# Editing a minibinder against ribonuclease H

The target is ribonuclease H from Bacillales.

Target sequence: MLEIYIDGATLGENGKSAASFIAKNKHVCIEGYTYIGEASNHEAEFHALLFALTTLKDNYQSEILSIRSDSQIVVDTVEKAYTKNSTFLKYYDAIKELMGYFPHVFIKWIPDKENKRADALARKGLLTETTVIQSCS

Starting binder sequence: MSEDYREIYRYISRNFQAILDKFAVANGIRISDADRARLRRKLDEAEGDEEKFEDFASDDLQNTVRRAKREEAAAA

Computed backbone of the complex, before any changes:
Amino acid sequence: MLEIYIDGATLGENGKSAASFIAKNKHVCIEGYTYIGEASNHEAEFHALLFALTTLKDNYQSEILSIRSDSQIVVDTVEKAYTKNSTFLKYYDAIKELMGYFPHVFIKWIPDKENKRADALARKGLLTETTVIQSCS
Amino acid sequence: MSEDYREIYRYISRNFQAILDKFAVANGIRISDADRARLRRKLDEAEGDEEKFEDFASDDLQNTVRRAKREEAAAA
């Protein structure tokens, strides 16, 4: 099982955005951030989930995933398997497909104060405007 | 065991064979009846024990993939 923390970061309301994840268990610690261009803060949070799942599907298909997000919209959309928002629906459709690569994916909401490292990684994506995936430091 | 781990444990225990079937498909393997029984015993032993549950969810599942791949390679 992998414990996963995800976060998005956006400058202003719809400015430059980035996403991040941290995936870990007792054997593995992998982290990443990616620059995603201009997006809303909600879109950046959905991108963080897509980024984590896309990165992990090739080498970690055997893992059950336990995902933590401080975005209530992302958590609600995934748990309900539904959204009326057409923009969020496009993200959810891609997320649903990616989740099918894994035995099971759990998602849970956490407060911002419990997600500080993922926040710092997403801000690194904003500053560098690059994509990096690496072992945790 | 934390409440989060208890919820995950209960879901996996309740849906065990379906989860193993998806795990097998995701890894491109077939899980033998003997391995299914061993994994069930490991899961049962992990009830209320967070460390044993982490061993199941990471080590025991991964070792099953490795064993199944070796057996398929030997049968070819």

All structures and outcomes described here are computed predictions, not laboratory measurements.

## Mutant 1: K22W

K22W is predicted to weaken binding relative to the starting design, which remains the template. In helix 1, the binder's Lys22 rests on the target's Pro103 and hydrogen-bonds to its backbone. A rigid indole may be unable to copy that arrangement, but the mutant cannot be placed reliably on the target.

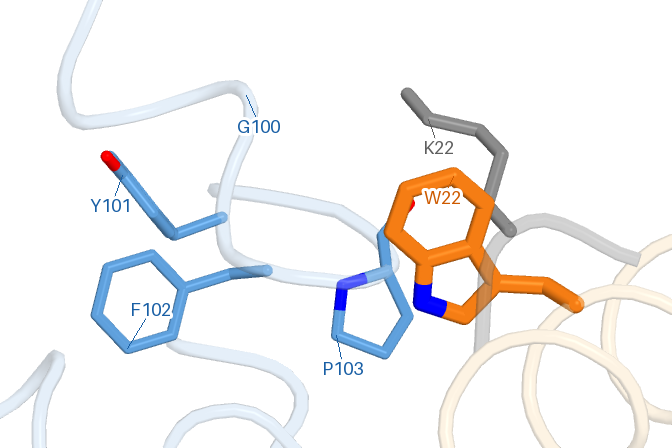
K22W near the target's Phe102 and Pro103, with the old side chain in gray, the new one in orange and target residues in blue. Dashes in these pictures mark polar contacts in a single prediction; some don't hold up in repeat predictions, and the text doesn't count them.

## Mutant 2: F23Y and A57Y

Together, F23Y and A57Y weaken predicted binding. The template's Phe23 lies against the target's Ser62 and Pro103, while its Ala57, in helix 3, meets the target's Met1. The tyrosines may crowd these sites, though the modelled complex is too uncertain to tell.

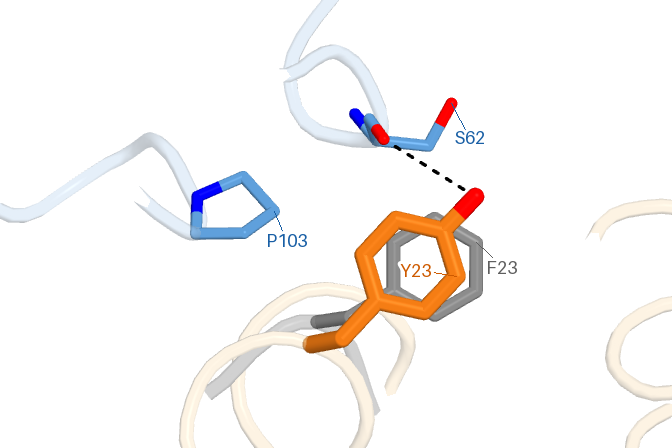
F23Y beside the target's Ser62 and Pro103.

## Mutant 3: Y5K and A57L

Y5K with A57L is predicted to strengthen binding, and this mutant becomes the template. Lysine at binder position 5 turns a hydrogen bond with the target's Glu3 into a salt bridge. Both new side chains touch the target's Met1, although binder positions 57 and 58 lose their hydrogen bonds to the target. Charge pairing, a larger nonpolar side chain or both could explain the gain.

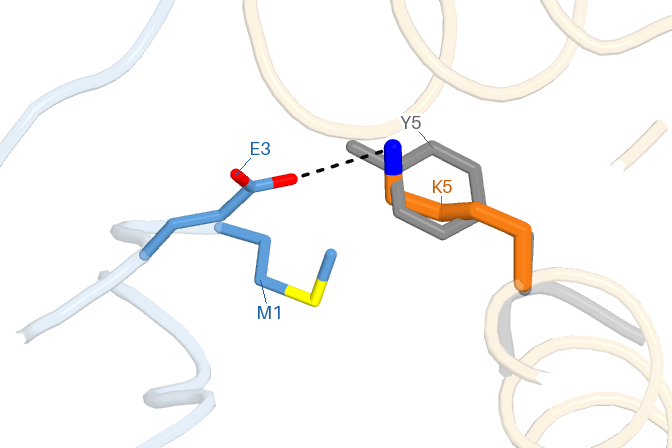
Y5K with the target's Met1 and Glu3.

## Mutant 4: D4Q and Q62A

Predicted binding is much weaker with D4Q and Q62A. Glutamine at binder position 4 trades salt bridges with the target's Arg68 and Lys108 for a hydrogen bond to that arginine. In helix 3, alanine cannot make the hydrogen bonds that the binder's Gln62 offers the target's Ser62. Either loss could be responsible.

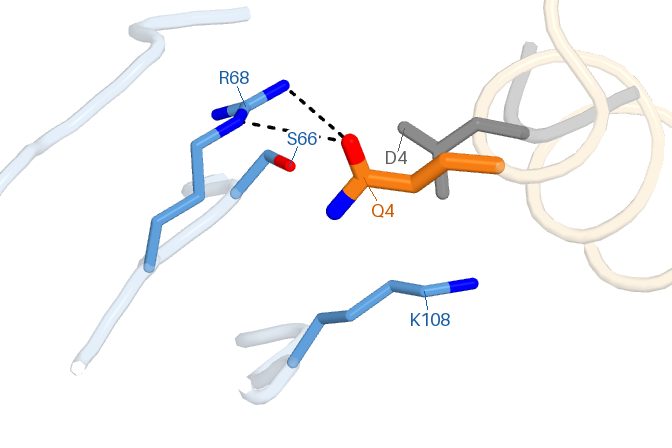
D4Q near the target's Ser66, Arg68 and Lys108.

## Mutant 5: A26L

A26L is predicted to strengthen binding greatly and is carried forward. The binder's Ala26, in helix 1, only grazes the target, whereas leucine reaches the target's Tyr101, Phe102 and Pro103. Nearby, the binder's Lys22 gains a hydrogen bond to the backbone of that phenylalanine. This single edit probably helps by burying a nonpolar patch that alanine leaves uncovered.

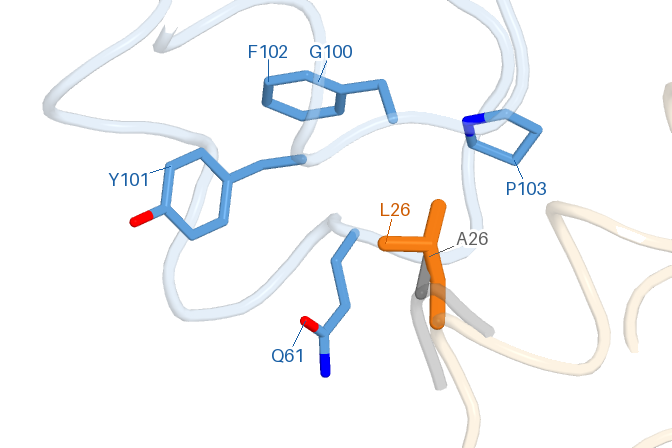
A26L beside the target's Tyr101, Phe102 and Pro103.

## Mutant 6: D4Y and L57Y

Combining D4Y and L57Y is expected to weaken binding sharply. The tyrosines still lean on the target's Lys108 and Met1, respectively, but the salt bridge to that lysine disappears. Lost charge pairing or excess bulk may outweigh the new contacts that helix 1 makes with the target's Ile64.

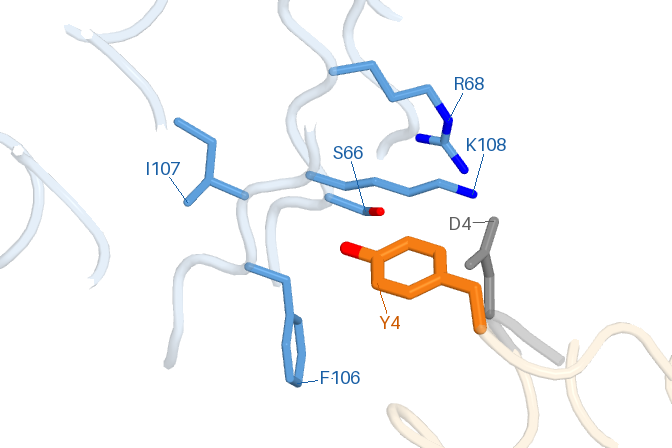
D4Y with the target's Arg68, Phe106 and Lys108.

## Mutant 7: N27H and D59L

N27H plus D59L greatly weakens modelled binding. Histidine keeps the asparagine's contact with the target's Ser62. Leucine, however, gives up the salt bridge to the target's Lys26 and the hydrogen bond to its His27. The binder's Glu51 now pairs with that lysine, but removing the aspartate remains the likelier cause.

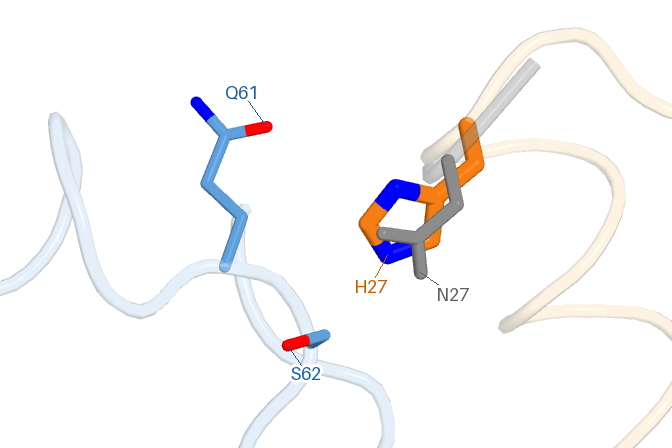
N27H next to the target's Gln61 and Ser62.

## Mutant 8: F23I and S58D

F23I and S58D are predicted to strengthen binding, and both enter the template. The binder's Ile23 stays on the target's Pro103 but lets go of its Ser62. Where serine simply rests against the target's Lys26, the binder's Asp58 hydrogen-bonds to the target backbone at Met1 and Lys26. These bonds may outweigh repulsion from the target's nearby Glu63, though neither edit is tested alone.

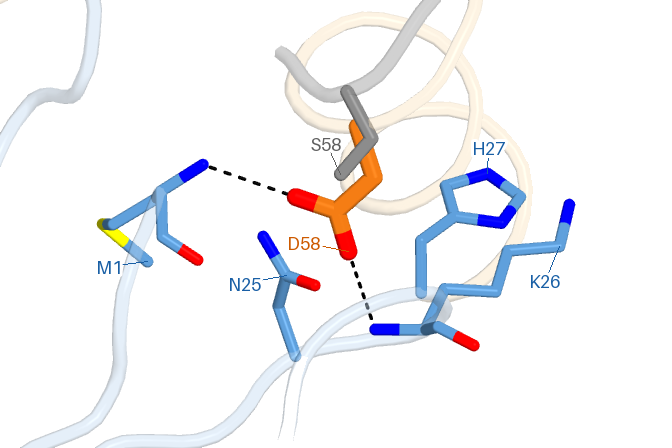
S58D among the target's Met1, Asn25, Lys26 and His27.

## Mutant 9: L26M and D58F

With L26M and D58F, predicted binding weakens substantially. Methionine retains the target's Tyr101 and Phe102 but misses its Pro103. Phenylalanine lies against the target's Met1, Asn25 and Lys26 without the aspartate's hydrogen bonds, suggesting that surface contact is a poor substitute for polar pairing here.

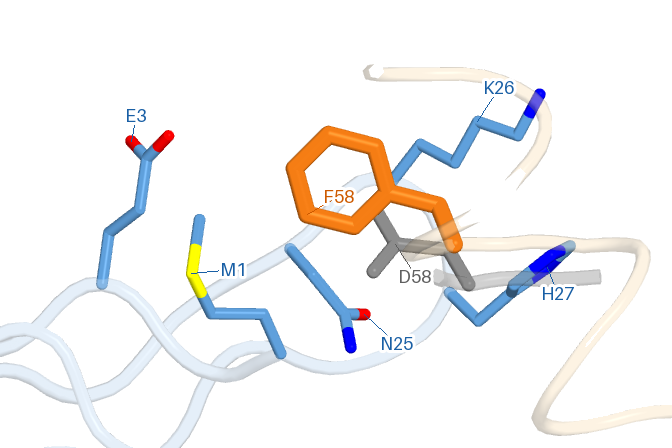
D58F near the target's Met1, Asn25 and Lys26.

## Mutant 10: D58H and Q62S

D58H with Q62S is predicted to weaken binding markedly. Histidine still hydrogen-bonds to the backbone of the target's Met1, but not to that of its Lys26. Serine at binder position 62 seems too short to reach the target's Ser62 and only brushes its Glu63. Helix 3 is thus disturbed at two sites at once.

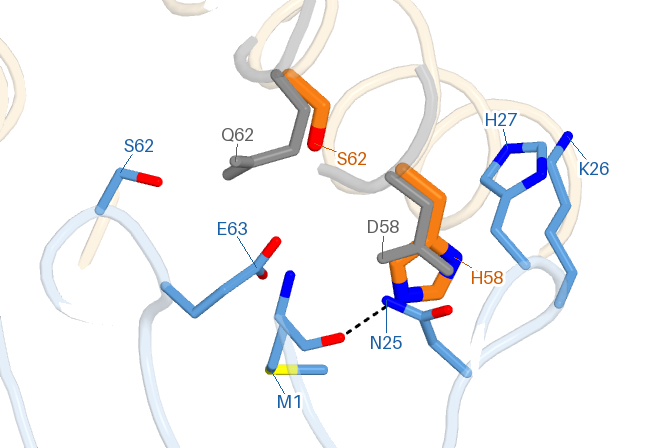
D58H and Q62S with the target's Met1, Lys26, Ser62 and Glu63.

## Mutant 11: I31F

I31F leaves predicted binding essentially unchanged, so the template keeps isoleucine. Neither side chain makes lasting contact with the target from this binder loop, which probably explains the indifference.

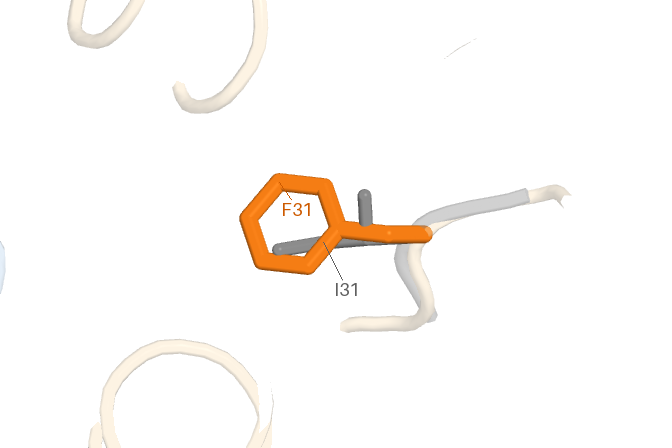
I31F, with no target residue close enough to be drawn.

## Mutant 12: D4E and L26I

D4E and L26I make little difference to predicted binding and are not adopted. Glutamate keeps the salt bridge to the target's Lys108 and adds one to its Arg68. Isoleucine covers the same patch as leucine and also meets the target's Gln61, while the binder's Lys22 loses its hydrogen bond. Both edits preserve side-chain character, so their effects may be small or may cancel.

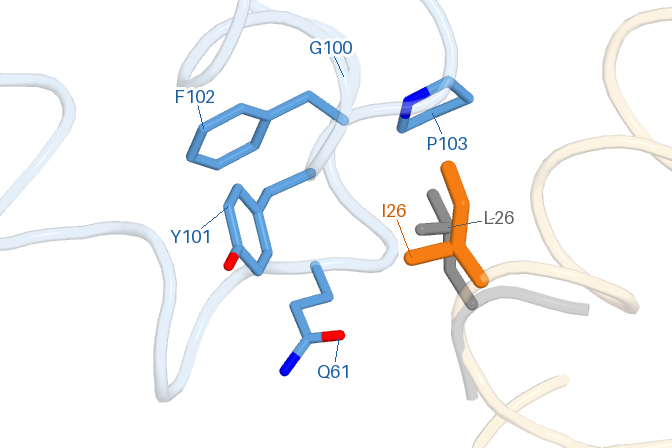
L26I beside the target's Gln61, Tyr101, Phe102 and Pro103.

## Mutant 13: D55M and D58Y

The pair D55M and D58Y is expected to weaken binding greatly. Methionine drops the salt bridge between the binder's Asp55 and the target's Lys26. Tyrosine finds a hydrogen bond to the target's Glu3 but forfeits those to the target backbone. Removing two acids beside a lysine plausibly costs more than that bond returns.

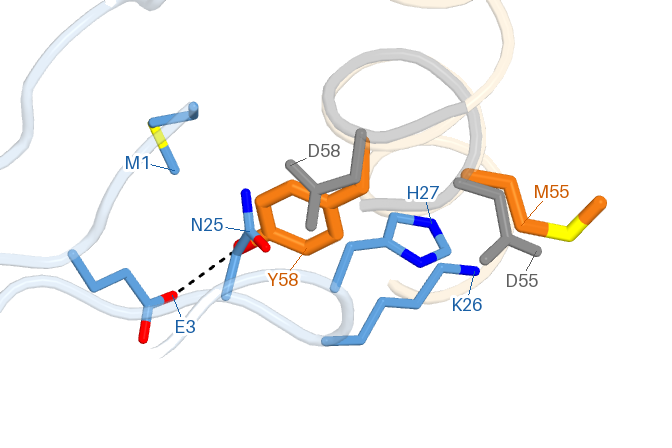
D58Y and D55M near the target's Met1, Glu3 and Lys26.

## Mutant 14: V65Q

V65Q is predicted to weaken binding. Like valine, glutamine in helix 3 touches the target's Ser62, and it adds a hydrogen bond to that residue's backbone. Meanwhile the binder's Asn27 loses its hold on the target's Gln61. The local contacts do not explain the decline, but the loss elsewhere might.

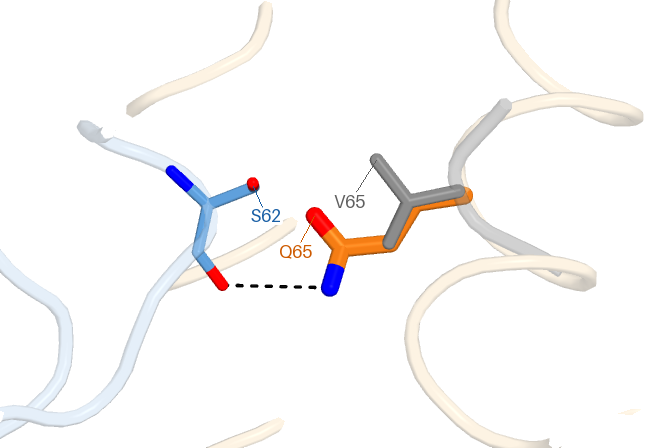
V65Q next to the target's Ser62.

## Mutant 15: K22I and L57A

Modelled binding becomes far weaker with K22I and L57A. Isoleucine stays on the target's Pro103 but cannot donate lysine's hydrogen bond to the backbone of its Phe102. Alanine scarcely reaches the target's Met1, where leucine sits closely. The polar and nonpolar losses may both matter.

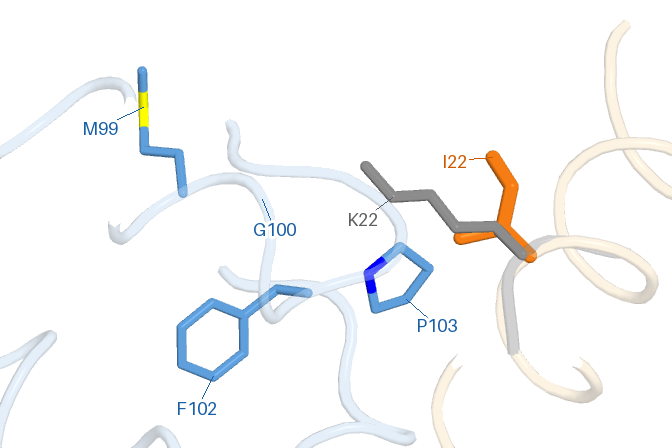
K22I with the target's Phe102 and Pro103.

## Mutant 16: I19V and I23R

I19V with I23R is predicted to weaken binding severely. The template's Ile19 only skims the target's Ile64 and Pro103, while the binder's Ile23 rests on that proline. A charged arginine may suit this nonpolar spot poorly, but no dependable arrangement of the complex emerges to confirm it.

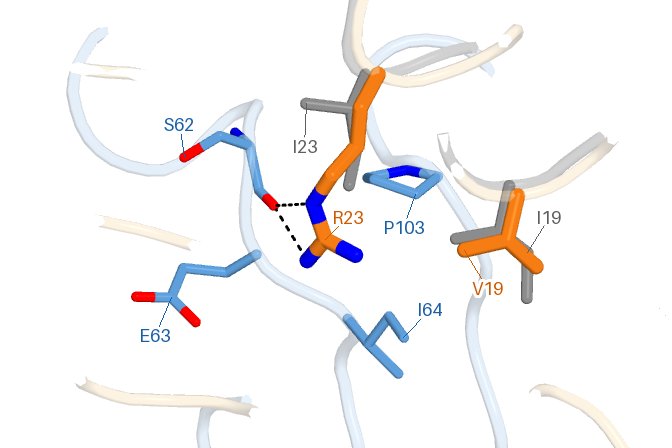
I23R and I19V near the target's Ser62, Glu63, Ile64 and Pro103.

## Mutant 17: D4Q and D58R

D4Q and D58R greatly weaken predicted binding, leaving the template as it is. Glutamine hydrogen-bonds to the target's Arg68 and Lys108 but forms no salt bridge. Arginine loses the aspartate's hydrogen bonds and brings positive charge close to the target's Lys26, whose salt bridge with the binder's Asp59 also breaks. Charge matching appears to suffer at both sites.

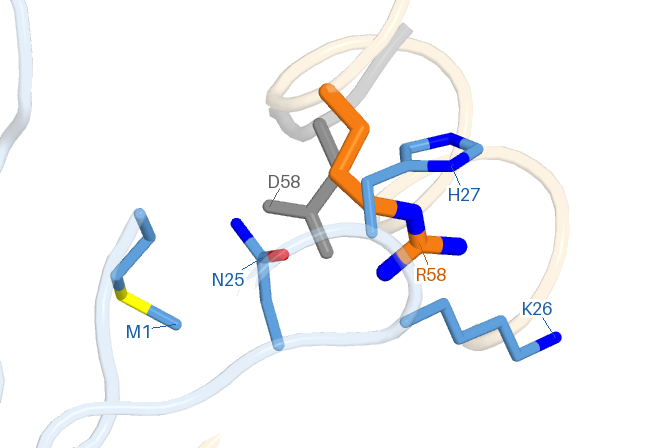
D58R among the target's Met1, Asn25, Lys26 and His27.

## The final design

Mutant 8 is the best design overall. It carries Y5K, F23I, A26L, A57L and S58D, and is predicted to bind far more strongly than the start, with a confidently modelled interface.

Final binder sequence: MSEDKREIYRYISRNFQAILDKIAVLNGIRISDADRARLRRKLDEAEGDEEKFEDFLDDDLQNTVRRAKREEAAAA

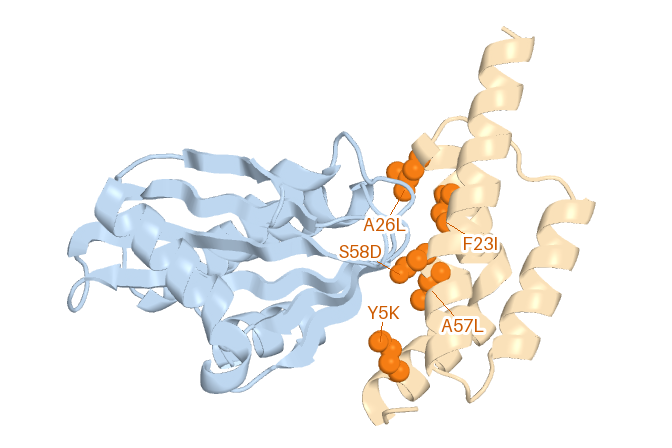
The final complex, with the target in pale blue, the binder in pale orange and side chains that differ from the start as orange spheres.

## What this target wants from a binder

Along helix 1, the predictions favor nonpolar cover for the target's Tyr101, Phe102 and Pro103. Leucine at binder position 26 has the clearest support, and isoleucine is tolerated there alongside D4E. The binder's Ile23 extends that cover, and its Lys22 adds a hydrogen bond to the target backbone. Earlier in the helix, an acid at position 4 and lysine at position 5 complement the target's Lys108 and Glu3. The binder's Ile8, Tyr11 and Ile12 all meet the target's Phe106, but are never varied.

Along helix 3, the predictions favor aspartates at positions 55, 58 and 59 around the target's Lys26, and leucine at 57 against its Met1. Glutamine at 62 and valine at 65 suit the target's Ser62.

The models disfavor removing these acids, placing bulky or positive residues at binder position 58, shortening position 62, or exchanging the binder's Lys22 for a hydrophobic residue. Tyrosine or arginine at 23, tyrosine at 57 and glutamine at 65 also accompany weaker predicted binding. Most of these preferences rest on paired edits, so their individual contributions remain inferences.